User: The target is signal peptidase I from Acidobacteriota: MEKELPDDDWFEELAYVCGFREIVRVEGDSMLPALKDGDLVLINPDAEPAVGDIVFARHPFKQSVKIIKRIAEILPDDRYILLGDNLDESTDSRSFGAIARKDILGKAEARIKPEKSDEAPSS

The starting design is a 72-residue minibinder: GLSDEEKARRLAERAQRILDALARESGRNIRVRAYVRRENGRWMVYFERSDGERYVLDVSEPGSRFRRVEPQ

Modelled complex:
């Protein structure tokens, strides 16, 4: 069962305003239904990622390309199999293989709901 | 129930512990002070980063959200 990303709460908001989270915007449909194009997600760059986590990662062969995928498996050599939740619309480890830990830039901790999307940076 | 003052003090103490742990675990040199202030009959919790940025939460208002305090 896919673990859903929780909506943010005031502790995640506190962590963001205090510099312990980064915001990224989801592009495309590879993580449907969990995340849709345009969703804002809080990333913890200091977390140790685990199976089932949604991660923000660097594409292993296109260094300027960033991706958001779910960890499906962690291999014994500390490499990560990433899959999109929407398999038909995802280019992921089925195409580019497992990725190294150094290419995982952070763990998604929360989705910012639209009515709360500007609470910290815009006030 | 708890008074707004007690809610503010507990929130500030709990937040301070979390912020200290986050700073330690991240290895980044960001420190944040959480402190309580009463303003116009309302109980506020301030969060002041070491770079001077400040945020405030109004404990007296249900559903209150963090608001950036503009520098003067």

How does it sit on the target?

Advisor: Nothing here is measured in a lab; the structures and outcomes are all computed predictions. The binder covers a largely hydrophobic target helix and the loop after it. Along the binder's helix, Leu11 and Ala15 meet target Trp10, Ile18 meets target Phe11, and Leu19 meets target Leu14 and Cys18. Binder Leu22, Ala23, Ser26, Arg28 and Ile30 surround target Phe20, and Arg28 forms a salt bridge with target Asp46. The binder's strands and a loop bring Val32, Phe47, Arg49, Tyr55 and Phe66 against the same target helix. This is the initial working design.

User: What is your verdict on binder edits Leu19→Tyr, Val32→Ala, Tyr55→Ile and Phe66→Lys together: a help, a hindrance, or neither?

Advisor: A hindrance to predicted binding. The original residues cover target Trp10, Glu13, Leu14, Val17 and Cys18, and the variant cannot be placed reliably. Reshaping that surface and adding a charge probably spoils the fit, though no single edit can be blamed.

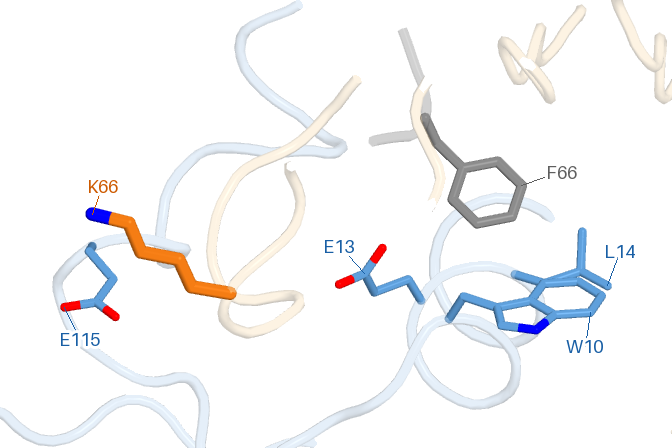
Phe66→Lys near target Trp10, Glu13 and Leu14, with the variant laid onto the earlier pose, the old side chain gray, the new one orange and target residues blue. Only one of the repeated predictions is pictured each time, with dashes for its possible hydrogen bonds; the description keeps to bonds found in a majority of the models.

User: Do Ala15→Val and Phe66→Met cost us anything in binding?

Advisor: Yes, predicted binding drops. Both original residues touch target Trp10, and Phe66 also reaches target Glu13 and Leu14. No dependable pose emerges. Valine may crowd the tryptophan, or flexible methionine may replace the ring poorly.

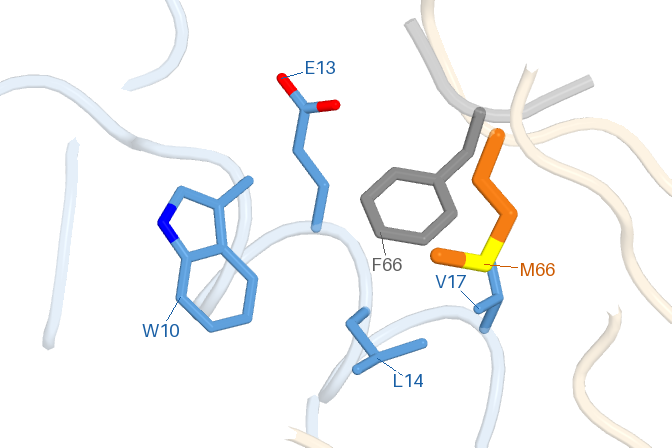
Phe66→Met with target Trp10, Glu13, Leu14 and Val17.

User: Could Arg49→Met give the binder a tighter hold?

Advisor: No, the modelled hold is looser. From the second strand, Arg49 hydrogen-bonds to the backbone of target Val17 and rests against target Cys18. The variant's placement is uncertain, but methionine's side chain cannot donate that bond, which plausibly explains the loss.

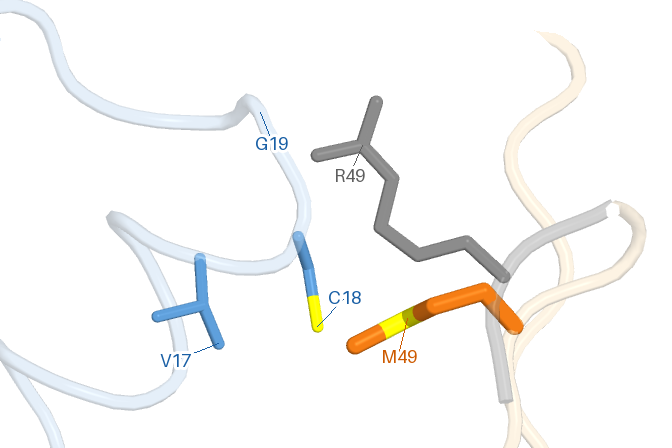
Arg49→Met with target Val17, Cys18 and Gly19.

User: Does Glu70→Gln improve binding, or is it a liability?

Advisor: Neither; it is predicted to be about neutral. This loop position makes no lasting target contact with either side chain, so its charge seems to matter little. The working design keeps Glu70.

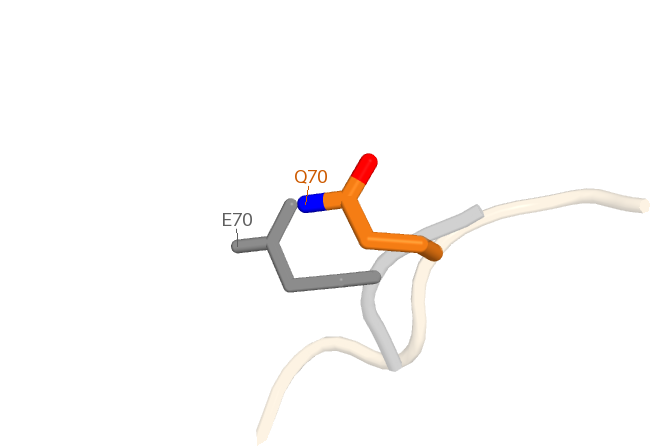
Glu70→Gln, with the old binder laid onto the new pose and no target residue close enough to draw.

User: Tell me whether Ala23→Trp with Arg68→His affects binding.

Advisor: It seems to: predicted binding weakens. Ala23 lies against target Phe20, while loop residue Arg68 has no regular partner on the target. The new contacts are unresolved, but tryptophan may be too bulky for a space that suits a methyl group.

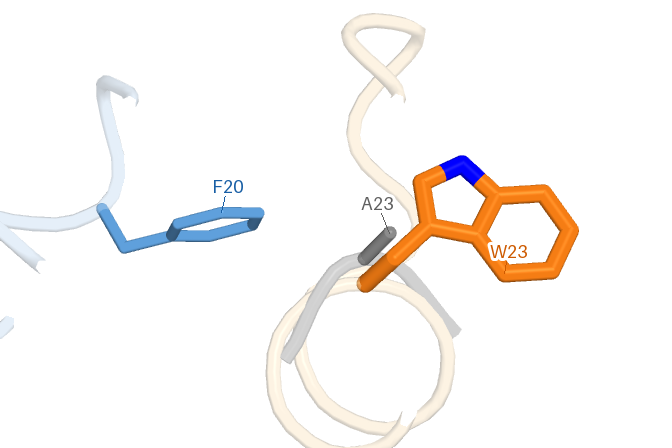
Ala23→Trp with target Phe20.

User: Are Ala15→Arg, Ile30→Leu, Arg49→Phe and Arg65→Phe a help, a hindrance, or neither?

Advisor: A hindrance, as computed, leaving no trustworthy pose. In the working design, Ile30 contacts target Gly19 and Phe20, and Arg65 grazes target Glu115 and Lys116. Losing Arg49's hydrogen bond or putting a long, charged residue beside target Trp10 could each hurt, but the four effects cannot be separated.

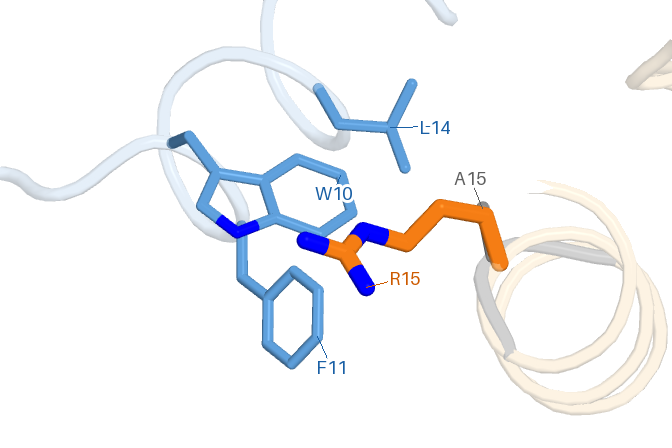
Ala15→Arg near target Trp10, Phe11 and Leu14, with the variant laid onto the earlier pose.

User: Is there any binding cost to Ala23→Leu with Arg68→Leu?

Advisor: Yes, binding is expected to suffer, and the variant finds no convincing placement. Enlarging Ala23 again accompanies a loss, suggesting limited room beside target Phe20. Both such variants also change Arg68, however, so that remains an inference.

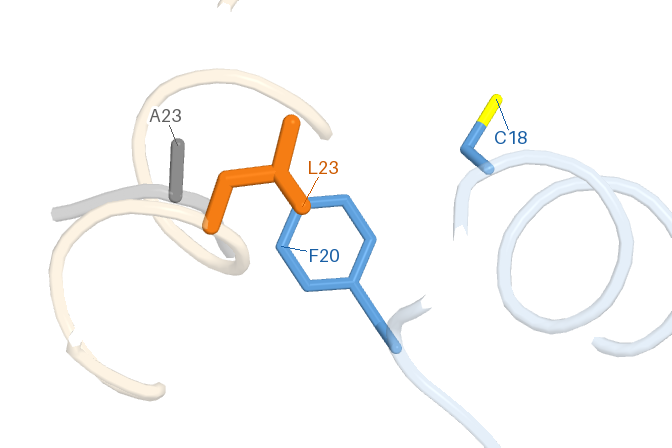
Ala23→Leu near target Cys18 and Phe20, with the variant laid onto the earlier pose.

User: Could Arg49→Gln with Glu70→Met tighten the hold?

Advisor: No, the predicted hold loosens, and the pose is unclear. Glu70 has no stable target contact, making position 49 the likelier cause. Glutamine can donate hydrogen bonds, but it is shorter than arginine and uncharged, so it may fail to engage the backbone of target Val17.

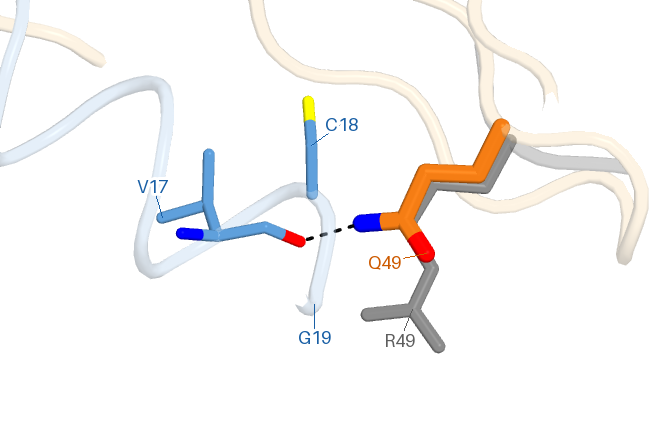
Arg49→Gln with target Val17, Cys18 and Gly19.

User: Do Arg65→Tyr, Phe66→Leu, Arg67→Lys and Glu70→Thr improve binding, or are they a liability?

Advisor: Neither; computed binding stays similar, and these loop edits are not kept. Leu66 retains target Leu14 but gives up Trp10 and Glu13. Tyr65 brushes target Glu13, while positions 67 and 70 stay uninvolved. Binder Leu57 picks up target Trp10 and binder Leu22 picks up target Phe11, as binder Ala15, Leu19 and Ile30 each lose a contact. This repacking may compensate for the missing ring.

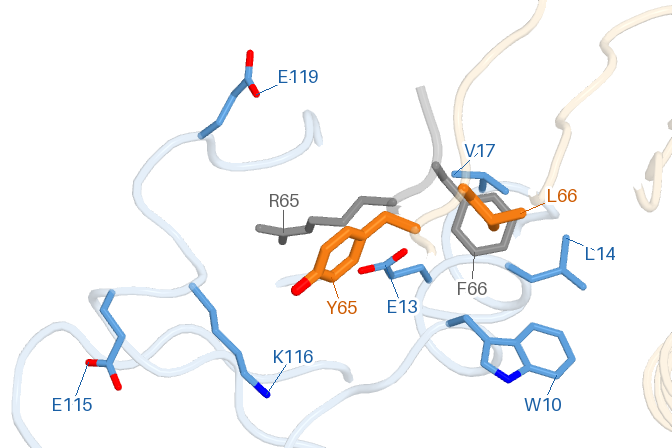
Phe66→Leu and Arg65→Tyr with target residues including Trp10, Glu13, Leu14, Glu115 and Lys116.

User: Tell me whether Leu19→Asp, Leu22→Ala, Ser26→Asn and Arg28→Tyr affect binding.

Advisor: They seem to: modelled binding weakens, with no reliable arrangement of the complex. Aspartate puts a charge where leucine covers target Leu14 and Cys18, and alanine offers less surface to target Ala15 and Phe20. Tyrosine cannot form the salt bridge to target Asp46, which Ser26 also touches. Any of these could contribute.

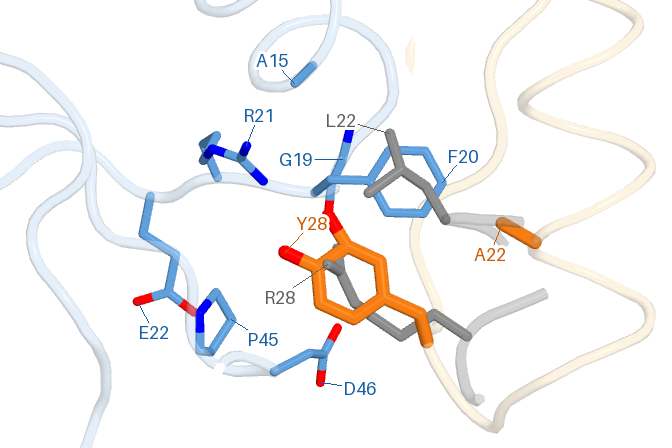
Arg28→Tyr and Leu22→Ala with target residues including Ala15, Gly19, Phe20 and Asp46.

User: And your verdict on Ser26→Asn alone: a help, a hindrance, or neither?

Advisor: A hindrance, by prediction. Ser26 sits at the end of the binder's helix against target Phe20 and Asp46. Asparagine's contacts cannot be read with confidence, but since both residues are polar, its greater size or different shape is a plausible cause.

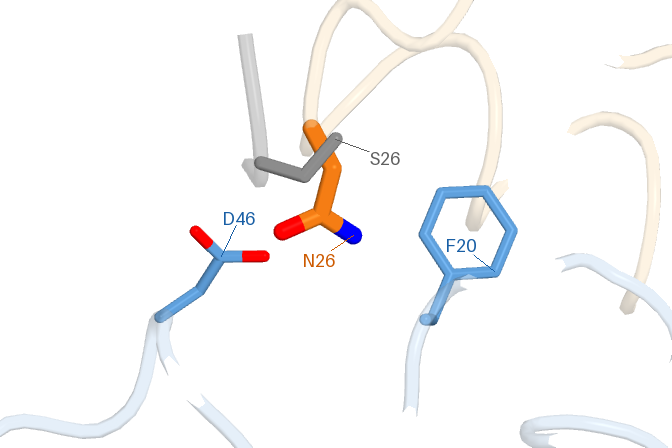
Ser26→Asn with target Phe20 and Asp46.

User: Does Tyr55→Trp cost us anything in binding?

Advisor: No, it gains predicted binding and joins the working design. On the third strand, tyrosine leans against target Val17. Tryptophan keeps that contact and adds a hydrogen bond to the same residue's backbone. Its indole offers both a broad nonpolar face and an NH donor, which probably suits this end of the target helix.

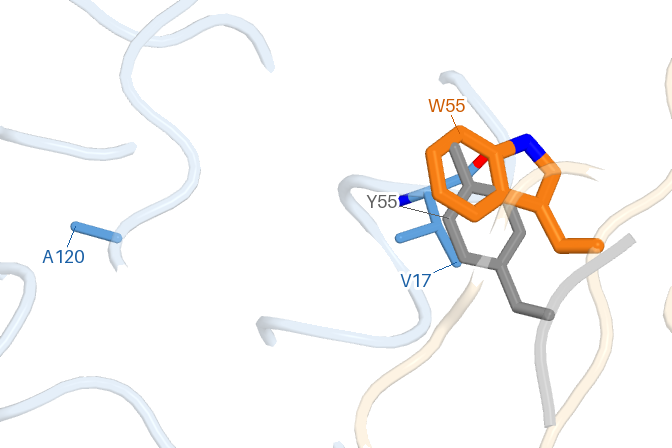
Tyr55→Trp with target Val17 and Ala120.

User: Could Ile18→Leu with Leu57→Tyr give a tighter hold?

Advisor: Yes, a tighter hold is predicted, and both edits carry forward. Ile18 touches target Phe11 and Leu14 in the working design, while leucine keeps only Phe11. On the third strand, Leu57 merely skims target Trp10, whereas tyrosine settles against target Trp10 and Ala120 and hydrogen-bonds to the latter's backbone. Binder Leu11 also gains target Ala120 and Pro121, and binder Phe47 gains target Trp10. Engaging the target's C-terminal tail may explain the gain, though neither edit is tested alone.

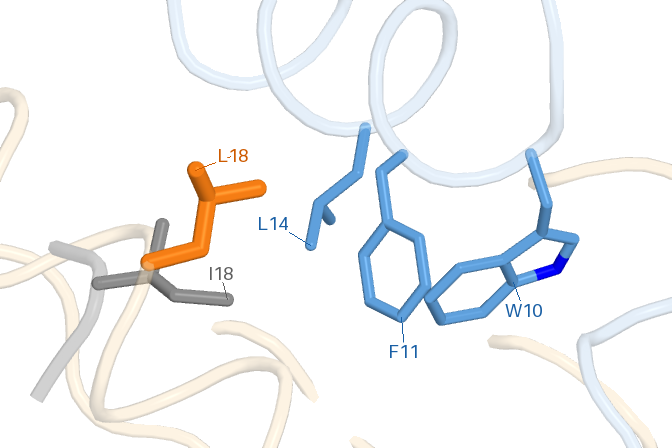
Ile18→Leu with target Trp10, Phe11 and Leu14.

User: Does Val32→Leu improve binding, or is it a liability?

Advisor: It's a large predicted liability, so Val32 stays. From the first strand, valine touches target Cys18, and leucine reaches target Phe20 as well. Some contacts appear elsewhere, but binder Leu11 loses target Ala120 and Pro121, and binder Arg49 loses its packing against target Cys18. The longer side chain may shift the binder, though the contacts do not fully explain so large a drop.

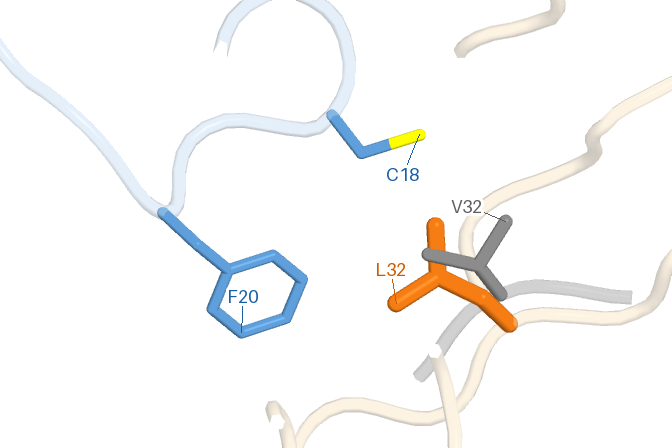
Val32→Leu with target Cys18 and Phe20.

User: Tell me whether Ala23→Val, Phe47→Tyr, Tyr57→Leu and Phe66→His affect binding.

Advisor: They seem to: predicted binding weakens sharply, and no credible pose remains. Binder Phe47, Tyr57 and Phe66 all enclose target Trp10, while Ala23 lightly touches target Phe20. Making two rings more polar and removing Tyr57's bond to the tail could undo that enclosure, though valine may contribute too.

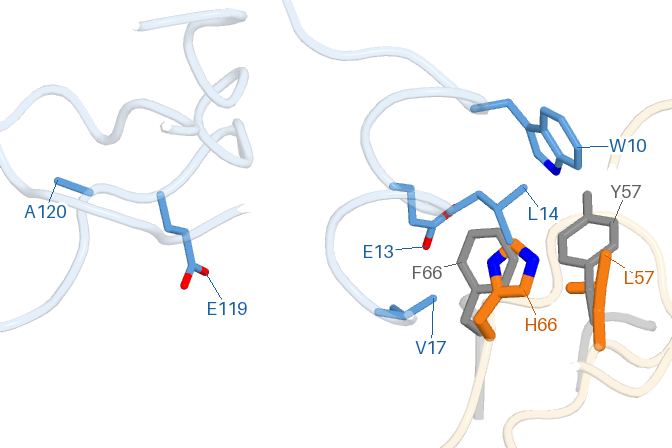
Phe66→His and Tyr57→Leu with target Trp10, Glu13, Leu14, Val17, Glu119 and Ala120.

User: Are Lys7→Arg, Ala15→Ser, Ile30→Leu and Arg38→Glu a help, a hindrance, or neither?

Advisor: A help to predicted binding, and all four enter the working design. Loop residue Ile30 by now only grazes target Cys18 and Phe20, whereas leucine packs against Phe20. Ser15, like alanine, just brushes target Trp10, Phe11 and Leu14, and positions 7 and 38 make no persistent contact. Binder Glu25 gains a hydrogen bond to target Asn44. Binder Arg49 trades packing against target Cys18 for a bond to its backbone, while binder Trp55 loses its bond to target Val17. The new packing and bonds may account for the gain, but no edit earns the credit alone.

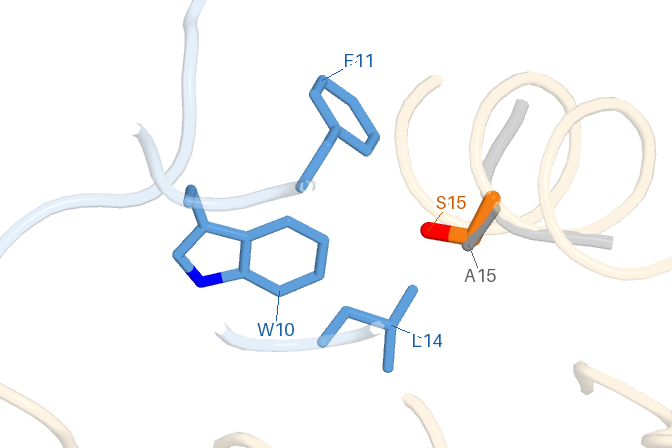
Ala15→Ser with target Trp10, Phe11 and Leu14.

User: Which design is best overall, and what does this target want from a binder?

Advisor: The best design is: GLSDEERARRLAERSQRLLDALARESGRNLRVRAYVREENGRWMVYFERSDGERWVYDVSEPGSRFRRVEPQ

It carries Lys7→Arg, Ala15→Ser, Ile18→Leu, Ile30→Leu, Arg38→Glu, Tyr55→Trp and Leu57→Tyr. Its predicted binding is far better than the starting design's, and its interface is modelled with confidence.

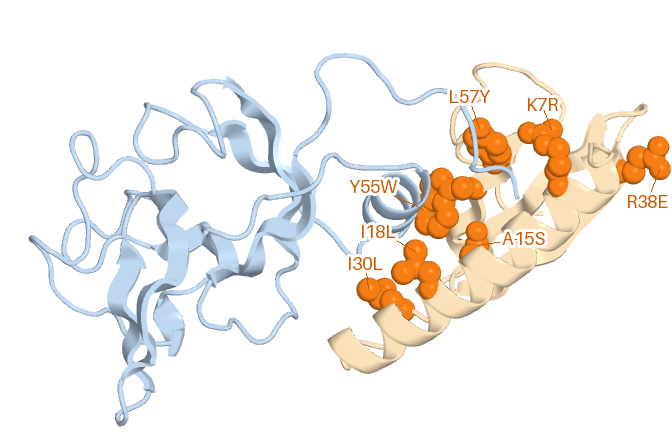
The whole final complex, with the target pale blue, the binder pale orange and side chains that differ from the start as orange spheres.

The predictions favor a hydrophobic cover over target Trp10, Phe11, Leu14, Cys18 and Phe20, built from binder leucines at 11, 18, 19, 22 and 30 and phenylalanines at 47 and 66. Leucine at 66 is tolerated in one combination. They favor tryptophan at binder position 55 beside target Val17 and, alongside Leu18, tyrosine at 57, which finally bonds to the backbone of target Asp118 and Ala120.

At the polar rim, they favor keeping binder Arg49 to reach the target backbone, and the best design pairs binder Arg28 with target Gly19 and Asp46, and binder Glu25 with target Asn44.

The clearest things to avoid are asparagine for Ser26, leucine for Val32 and methionine for Arg49, each of which weakens predicted binding on its own. With less certainty, because those edits come in groups, the predictions also favor keeping binder positions 15 and 23 small and keeping charged or more polar side chains out of 19, 47 and 66.